# Fitting a nanobody to a mixed polar and hydrophobic surface on an isomerase

This site posed a problem of mixed chemistry. The target, a 2-hydroxyhepta-2,4-diene-1,7-dioate isomerase from Flavobacteriales, offered a hydrophobic patch around F38 and I163, a helix carrying both D79 and R82, and exposed backbone along its P158 to S161 loop. A binder had to cover the greasy parts without stranding the polar ones. Every structure and binding outcome here was computed from modelled complexes, not measured.

Target sequence: MEADDHLCEGPIFFLKPDSSILLKGRPFFIPEFSDSIFHNVGLLVKINRIGKYISKEFAHKYYDEIGLGVDFTATDVLDKLRRDYLPWEKSKCFDGSMVIGKFIDKKNLINDFSLLKNGLEVQRGNINDMIFSINDIISHVSKFMTMKIGDIIFTGTPFGSSIVKPNDLLVGRLEGEQMFEIKIK

Starting nanobody: QVQLVETGGGLVQAGGSLRLSCAASGNISSFLRMGWYRQAPGKQRELVAAIYNDGYTSYADSVQGRFTISRDNAKNAVYLQMNSLTPEDTAVYFCNALRQAFRYGSGYEYYWGQGTQVTVSS

Predicted starting complex, target first:
């Protein structure tokens, strides 16, 4: 969600294409078009049912698993796009900009998730810190787009986003389990 | 709401030095990155130097070795020391800052100063 002041309308969202997904086992290569790529760790929700106009009360029926992933954003590119009132896809939807880590059963989610960079914790979050709950997000998005089986929602990120540099190692943890490990090149 | 104010611009002879200052109205320790951009007449605004929340610095190739970015958290200020200036350095210099927009959420806030003119005469 961006710093756009859309009062009382719910979360702002956008779509990433399949080509944004970083292939498992591959390092993330910093693209030549950006000097300022920032990591954003967040919970992932995998949709397992088709629907639209989903009420908040029924949204829990649309997912059984919670995962952990990373959004990579080219913040220098995003700044220019925002200043020029242009679409943001170049800054957020480039190849490898979405890491999809492991998933766990949602019933087991009771603790924090975290991102370690080179062994140091740089981001930490909890599902209860989210401004819009998972059910709020599903309900809102389903008013605009049909939820389909296999859709993955990245639910936002806690404080601690920062630049990635060559040779950084990112490790994500959820419920004490390592969910992904990504080398930056 | 954050305001950035640049000072230290002016007219200088080629080969000379200037030090630009950017004072912030908010606590700069909360910024992920602060930096300096410049824009010459008829050209696009370009990044000159940046300093990140972990102390990492980066510079455009055209200024590497001549310019130094630094910050003073106690004074809520970021500085650009510009040495060995050439007429090609003539531009309006803008202070810029990047902050995470939400305690939890996707997004960034970008803040810009009004700019300060630097003119390098031959």
């Amino acid at each position: 969600m961006e710093a756009d002041d859309h009062l009382c309308e719910g979360p702002i969202f956008f779509l990433k294409p399949d080509s944004s997904i970083l292939l498992k086992g591959r390092p993330f290569f910093i693209p030549e078009f950006s000097d300022s790529i920032f990591h954003n760790v967040g919970l992932l929700v995998k949709i397992n049912r088709i629907g639209k106009y989903i009420s908040k009360e029924f949204a829990h029926k649309y997912y059984d698993e919670i995962g952990l992933g990373v959004d990579f954003t080219a913040t220098d590119v995003l700044d220019k796009l925002r200043r020029d009132y242009l679409p943001w896809e170049k800054s957020k939807c480039f190849d490898g900009s979405m890491v999809i880590g492991k998933f766990i059963d949602k019933k087991n989610l009771i603790n924090d998730f975290s991102l370690l960079k080179n062994g140091l914790e740089v981001q930490r979050g909890n599902i209860n810190d989210m401004i819009f709950s998972i059910n709020d997000i599903i309900s809102h998005v389903s008013k605009f787009m049909t939820m389909k089986i296999g859709d993955i929602i990245f639910t936002g990120t806690p404080f601690g986003s920062s630049i990635v540099k060559p040779n950084d190692l990112l490790v994500g943890r959820l419920e004490g389990e390592q969910m992904f490990e990504i080398k930056i090149k | 709401q954050v305001q950035l104010v640049e000072t230290g611009g002016g007219l200088v002879q080629a080969g000379g030095s200037l030090r630009l200052s950017c004072a912030a109205s908010g606590n700069i320790s909360s910024f992920l990155r602060m930096g300096w951009y410049r824009q010459a007449p008829g050209k696009q605004r370009e990044l000159v130097a940046a300093i990140y929340n972990d102390g990492y610095t980066s510079y455009a190739d055209s200024v590497q070795g001549r310019f130094t970015i630094s910050r003073d958290n106690a004074k809520n200020a970021v500085y650009l020391q510009m040495n060995s200036l050439t007429p090609e350095d003539t531009a309006v210099y803008f202070c810029n800052a990047l902050r995470q927009a939400f305690r939890y959420g996707s997004g960034y806030e970008y803040y810009w100063g009004q700019g300060t003119q630097v003119t390098v005469s031959s």

Numbering runs sequentially along each chain, with no antibody scheme. Edits always refer to the binder, and each design was compared with the best one so far, the working design.

## 1. G107N

Binder G107, in CDR3, had no steady contact with the target. Grafting G107N onto the starting design loosened its predicted grip, so the edit was dropped. The variant had no reliable pose, and the contacts did not explain the loss.

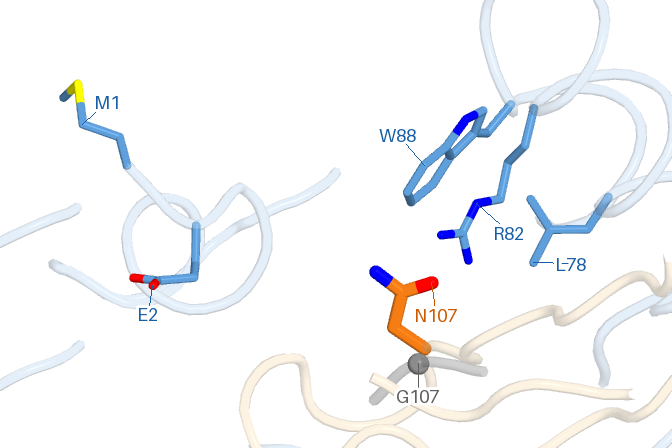
G107N near target L78, R82 and W88, with the old side chain in gray, the new one in orange and target residues in blue. The close-ups each come from a single predicted structure, whose polar contacts are dashed; the discussion ignores those that don't recur across predictions.

## 2. L98E

L98, in CDR3, packed against target F38 and T75. Given L98E, the variant was expected to fall short of the working design. Its placement became uncertain, plausibly because a carboxylate is costly to bury against a phenyl ring. Leucine stayed.

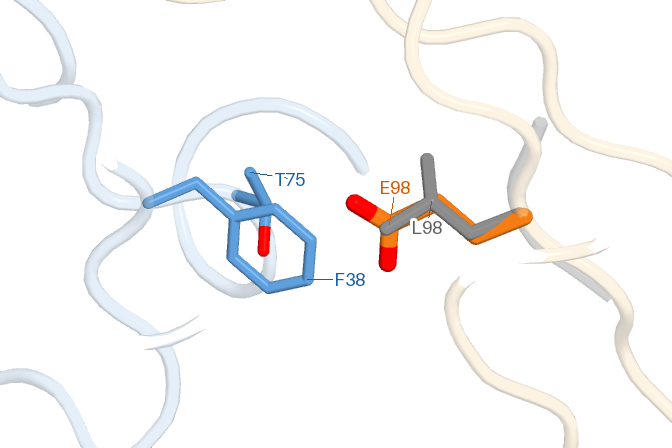
L98E beside target F38 and T75, laid onto the earlier pose.

## 3. G107Y and E109Q

Neither of these CDR3 residues touched the target consistently. In terms of predicted binding, the pair was a step backward and was discarded. No dependable pose emerged to show whether the added bulk or the lost charge mattered.

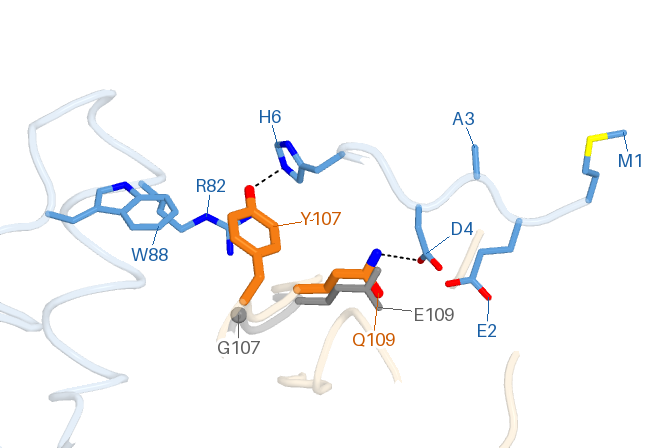
G107Y and E109Q with target E2, R82 and W88.

## 4. G105A and Y108G

In CDR3, G105 made a backbone hydrogen bond with target T157. Y108 packed on target F38, T73, T75 and L78 and hydrogen-bonded to N40 and S161. Engineered into the working design, these edits loosened predicted binding greatly and were rejected. The complex could not be modelled confidently. Losing both the tyrosine's ring and its hydroxyl was the likelier cause, though G105A may have contributed.

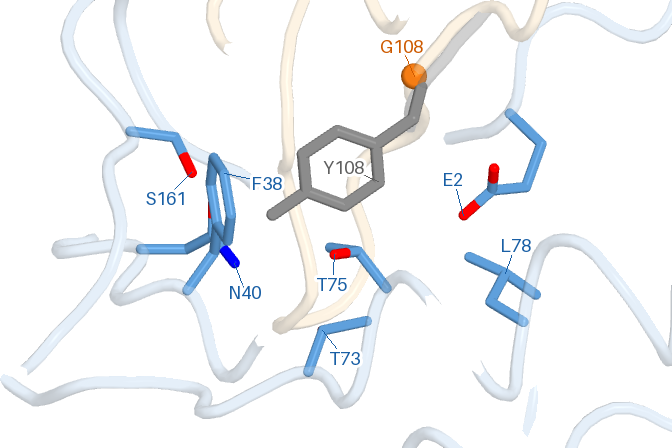
Y108G among target F38, N40, T73 and S161, laid onto the earlier pose.

## 5. S58K and Y110F

S58, in CDR2, had no regular partner. Y110, in CDR3, hydrogen-bonded to the backbone of target T75 and packed on D79 and R82. The computed verdict was stabilizing for binding, and this became the working design.

K58 rested against target D35, a suitable neighbour for a positive charge. F110 gave up the hydrogen bond but packed along target T75, L78, D79 and R82. The pose shifted, bringing binder F102 onto target P158 and F159 and binder S106 onto L78, while binder Y104 left F113, D129 and M130. This comparison alone could not divide the credit.

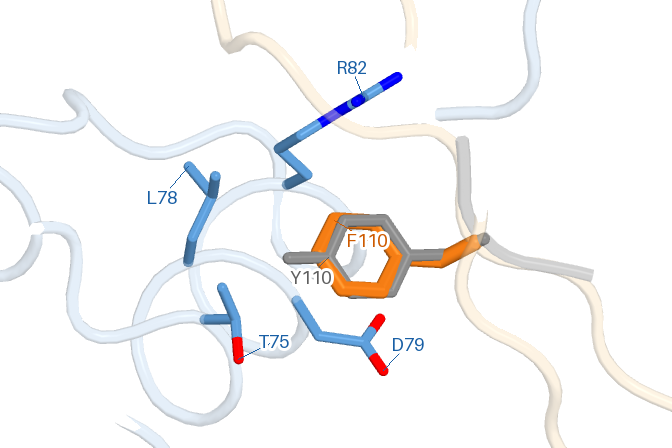
Y110F against target T75, L78, D79 and R82.

## 6. F110Y

This edit restored the hydroxyl to the ring lying on target T75, L78, D79 and R82, with K58 still in place. It was predicted to be unfavorable for binding, so F110 stayed.

Tyrosine regained its bond to the target T75 backbone and kept the packing, but the pose moved, undoing the recent contacts of binder F102 and S106. Phenylalanine probably let CDR3 seat better as a whole. An added hydrogen bond need not pay if it holds the loop in a poorer position.

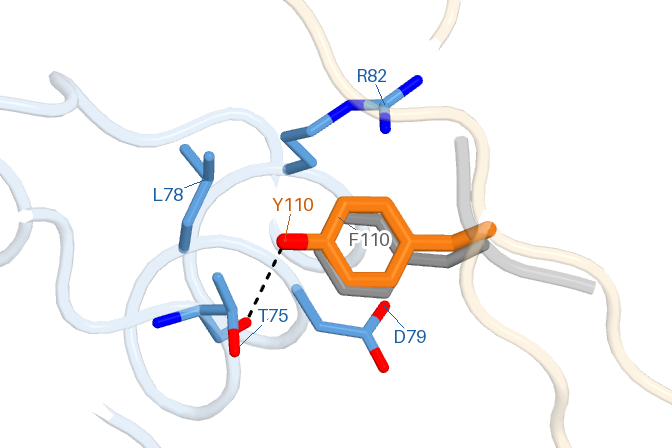
F110Y against target T75, L78, D79 and R82.

## 7. Q100P, Y108L and F110Y

Q100, in CDR3, hydrogen-bonded to the backbone of target P158, G160 and S161. Y108 covered target F38 and bonded to N40 and S161, while F110 lay along the helix. Grafting all three edits onto the working design sharply weakened its predicted grip, and none was kept.

No trustworthy pose remained. Proline and leucine side chains cannot hydrogen-bond, which may have compounded the cost already seen for F110Y.

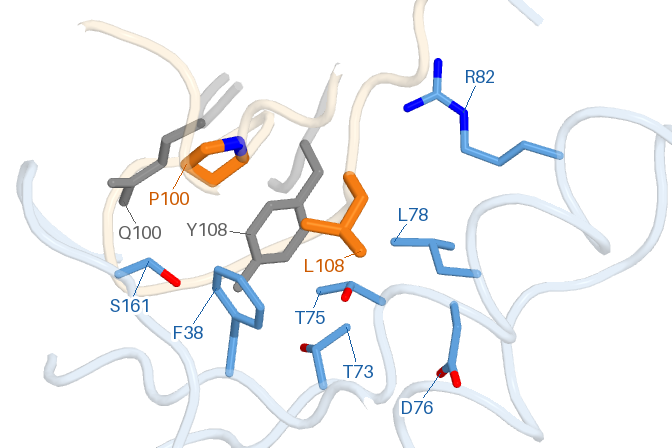
Y108L and Q100P near target F38, T75 and S161, laid onto the earlier pose.

## 8. Y56F, R103I and S106A

Y56, in CDR2, packed on target I163 and K165. In CDR3, R103 only grazed target C8, while S106 touched L78 and W88, hydrogen-bonded to R82 and reached K92 through a backbone bond. Given these edits, the variant was expected to bind far less well, and it was set aside. Its pose was uncertain. Each edit removed a polar group, but their effects could not be separated.

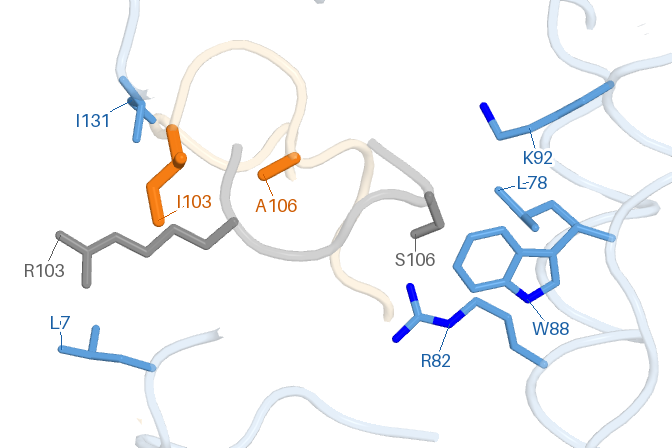
S106A and R103I with target L78, R82, W88 and K92, laid onto the earlier pose.

## 9. L98M

L98 still sat against target F38 and T75. In terms of predicted binding, L98M was an improvement, and it joined the working design.

Methionine kept the same partners, and binder R33 gained a hydrogen bond to target T75. A flexible, unbranched chain may have fitted the space better while staying nonpolar, unlike the earlier glutamate.

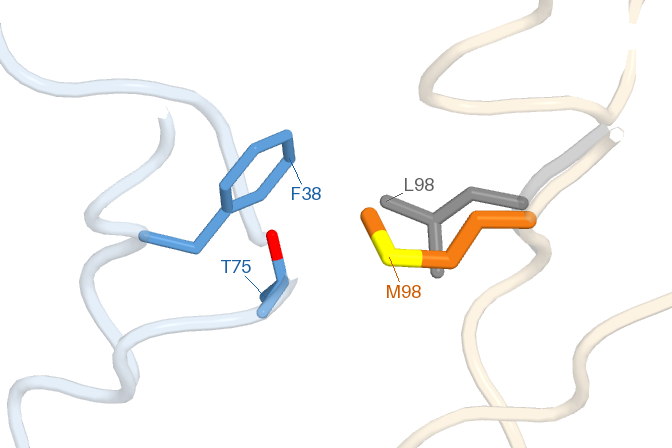
L98M beside target F38 and T75.

## 10. Q100I and G105N

Q100 bonded to the backbone of the target's P158 to S161 loop, and G105 now merely brushed target I12 and W88. Engineered into the working design, the pair loosened predicted binding severely and was dropped.

The model could not settle on a pose. Isoleucine, like proline, lacks the amide that bonded to that backbone, although neither was tested alone.

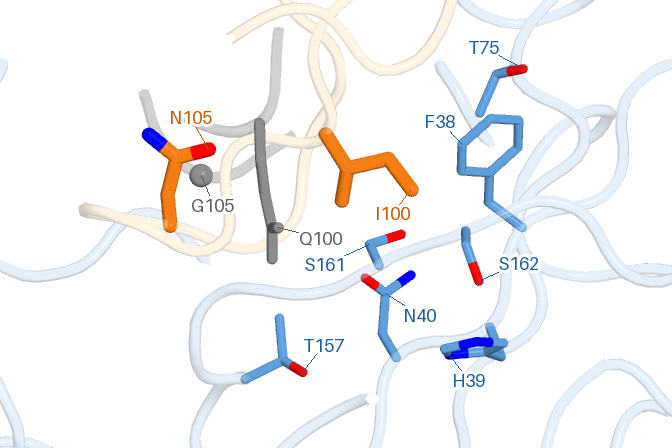
Q100I and G105N near target N40, T157 and S161, laid onto the earlier pose.

## 11. L32F

L32, in CDR1, packed on target F38 and S161. The computed verdict on L32F was strongly destabilizing for binding, so leucine remained. With no reliable pose the reason was a guess, but a rigid ring may have been too large for the gap.

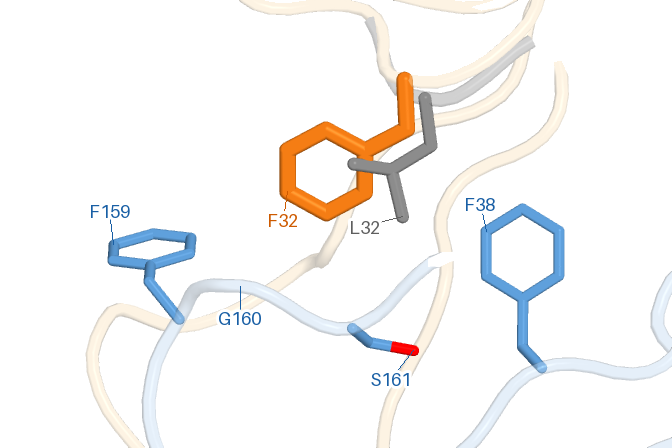
L32F near target F38, F159, G160 and S161.

## 12. Y52L

Y52, in CDR2, lay against target F38 and I163. Y52L was predicted to be highly unfavorable for binding and was not kept. The binder's placement became doubtful. Hydrophobicity alone was apparently not enough, and a shorter, branched chain may have failed to cover the patch as the flat ring did.

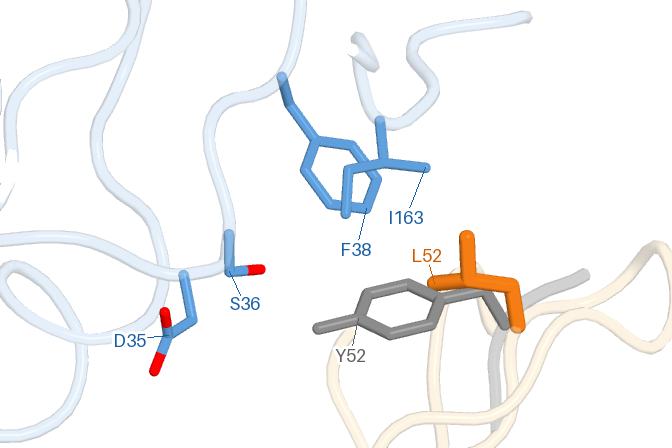
Y52L beside target F38 and I163, laid onto the earlier pose.

## 13. F31M, R33K and G107D

In CDR1, F31 had no steady contact and R33 hydrogen-bonded to target S36 and T75. G107 still had no partner. Grafting these edits onto the working design improved its predicted grip, and all three were carried forward.

M31 stayed clear of the target, and K33 only skimmed target S36. D107 formed a salt bridge with target R82 and packed on W88. Binder S106 traded its contacts with target L78, R82 and W88 for packing on N40 and another hydrogen bond to K92.

The salt bridge was an appealing explanation, since neither asparagine nor tyrosine had offered a charge at 107. However, those were tried on an earlier background, and G107D was never isolated.

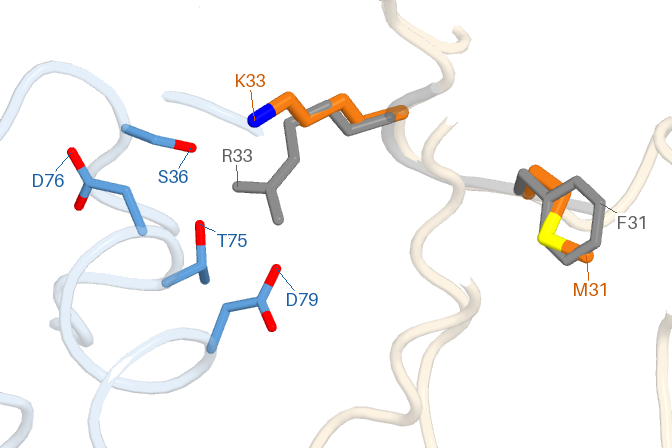
R33K and F31M with target S36, T75, D76 and D79.

## 14. L32I, Y56P and F102A

L32 packed on target F38 and S161, Y56 packed on I163 and K165, and F102 lightly touched I131 and T157. Given these edits, the variant was expected to fall short of the working design, which stayed unchanged.

I32 kept target F38 but lost S161, P56 scarcely reached K165, and A102 grazed F159. Binder D54 gained a salt bridge with target K117, which apparently did not make up for the thinner packing.

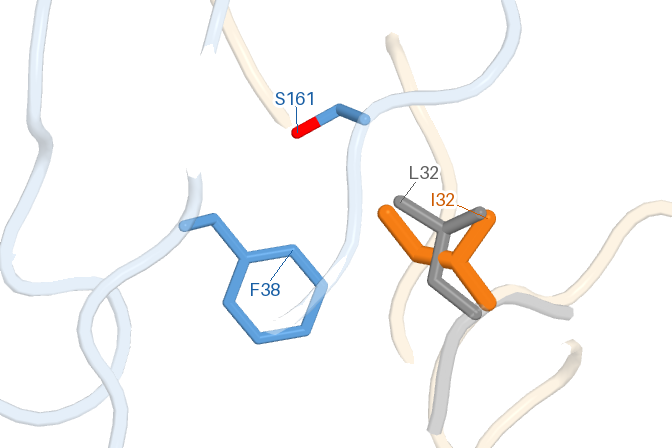
L32I beside target F38 and S161.

## 15. F102A and G105S

Both residues were peripheral, with F102 brushing target I131 and T157 and G105 brushing G156 and T157. In terms of predicted binding, the pair was neither a clear gain nor a loss, and it was not adopted.

A102 grazed target F159, S105 made a backbone hydrogen bond with T157, and binder R103 packed on F159. Binder Q100 exchanged its bonds to target G160 and S161 for one to T157, and binder S106 lost a bond to K92. These changes seemed to cancel, which also made F102A a less likely culprit in design 14.

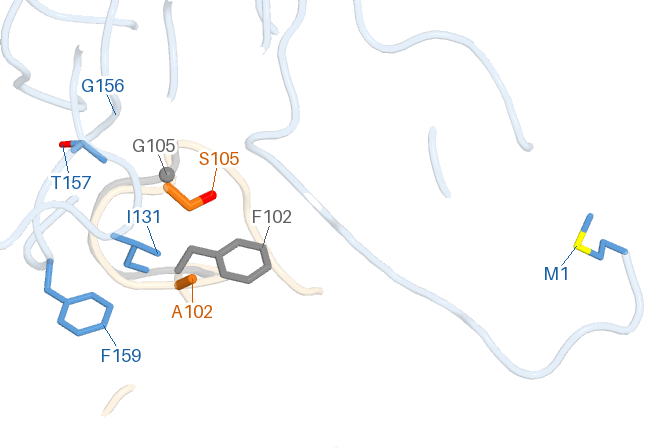
G105S and F102A near target I131, G156, T157 and F159.

## 16. L32W and Y104S

L32 sat on target F38 and S161, while Y104, in CDR3, no longer had a steady contact. Engineered into the working design, these edits loosened predicted binding greatly and were rejected.

W32 touched target F38 and G160 but lost S161, and S104 just reached I131 and G156. Together with L32F, this suggested that large rings fit poorly at 32, though Y104S could have shared the blame.

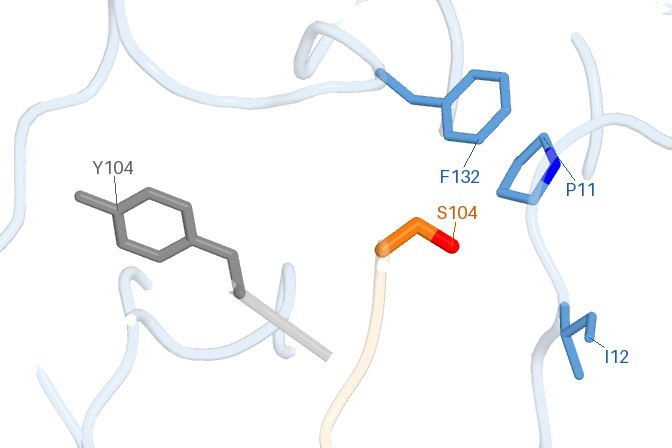
Y104S near target P11, I12 and F132, with the old binder laid onto the new pose.

## What the predictions favor

Design 13 was the best overall, combining F31M, R33K, S58K, L98M, G107D and Y110F. It was predicted to bind far better than the start, with a confidently modelled interface.

Final nanobody: QVQLVETGGGLVQAGGSLRLSCAASGNISSMLKMGWYRQAPGKQRELVAAIYNDGYTKYADSVQGRFTISRDNAKNAVYLQMNSLTPEDTAVYFCNAMRQAFRYGSDYEFYWGQGTQVTVSS

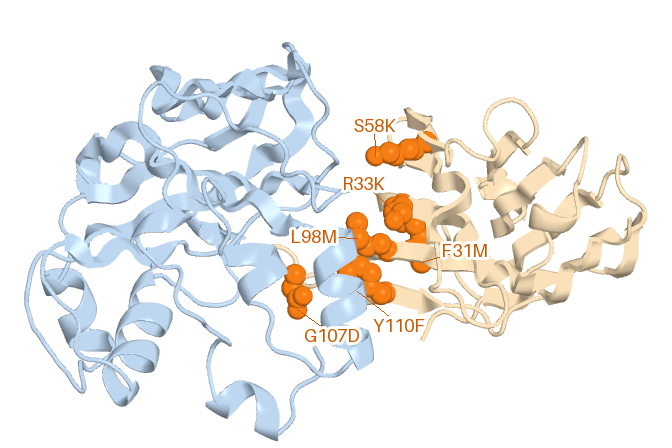
The final complex, with the target pale blue, the binder pale orange and side chains that differ from the start as orange spheres.

The predictions favored a closely fitted cover over target F38: leucine at binder position 32, tyrosine at 52 and flexible, nonpolar methionine at 98. Y56 extended that cover over target I163, and phenylalanine at 110 suited the target helix better than tyrosine.

Binder Q100 and Y108 appeared to supply the central hydrogen bonds, to the target's P158 to S161 loop and to N40, although both were only edited in combination. Around the rim, the final model paired complementary charges, with binder D54, K58 and D107 facing target K165, D35 and R82.

The changes to avoid were large rings at 32, leucine at 52, an acid at 98, a hydroxyl on the ring at 110 and, more tentatively, any that stripped the hydrogen-bonding side chains from 100 or 108.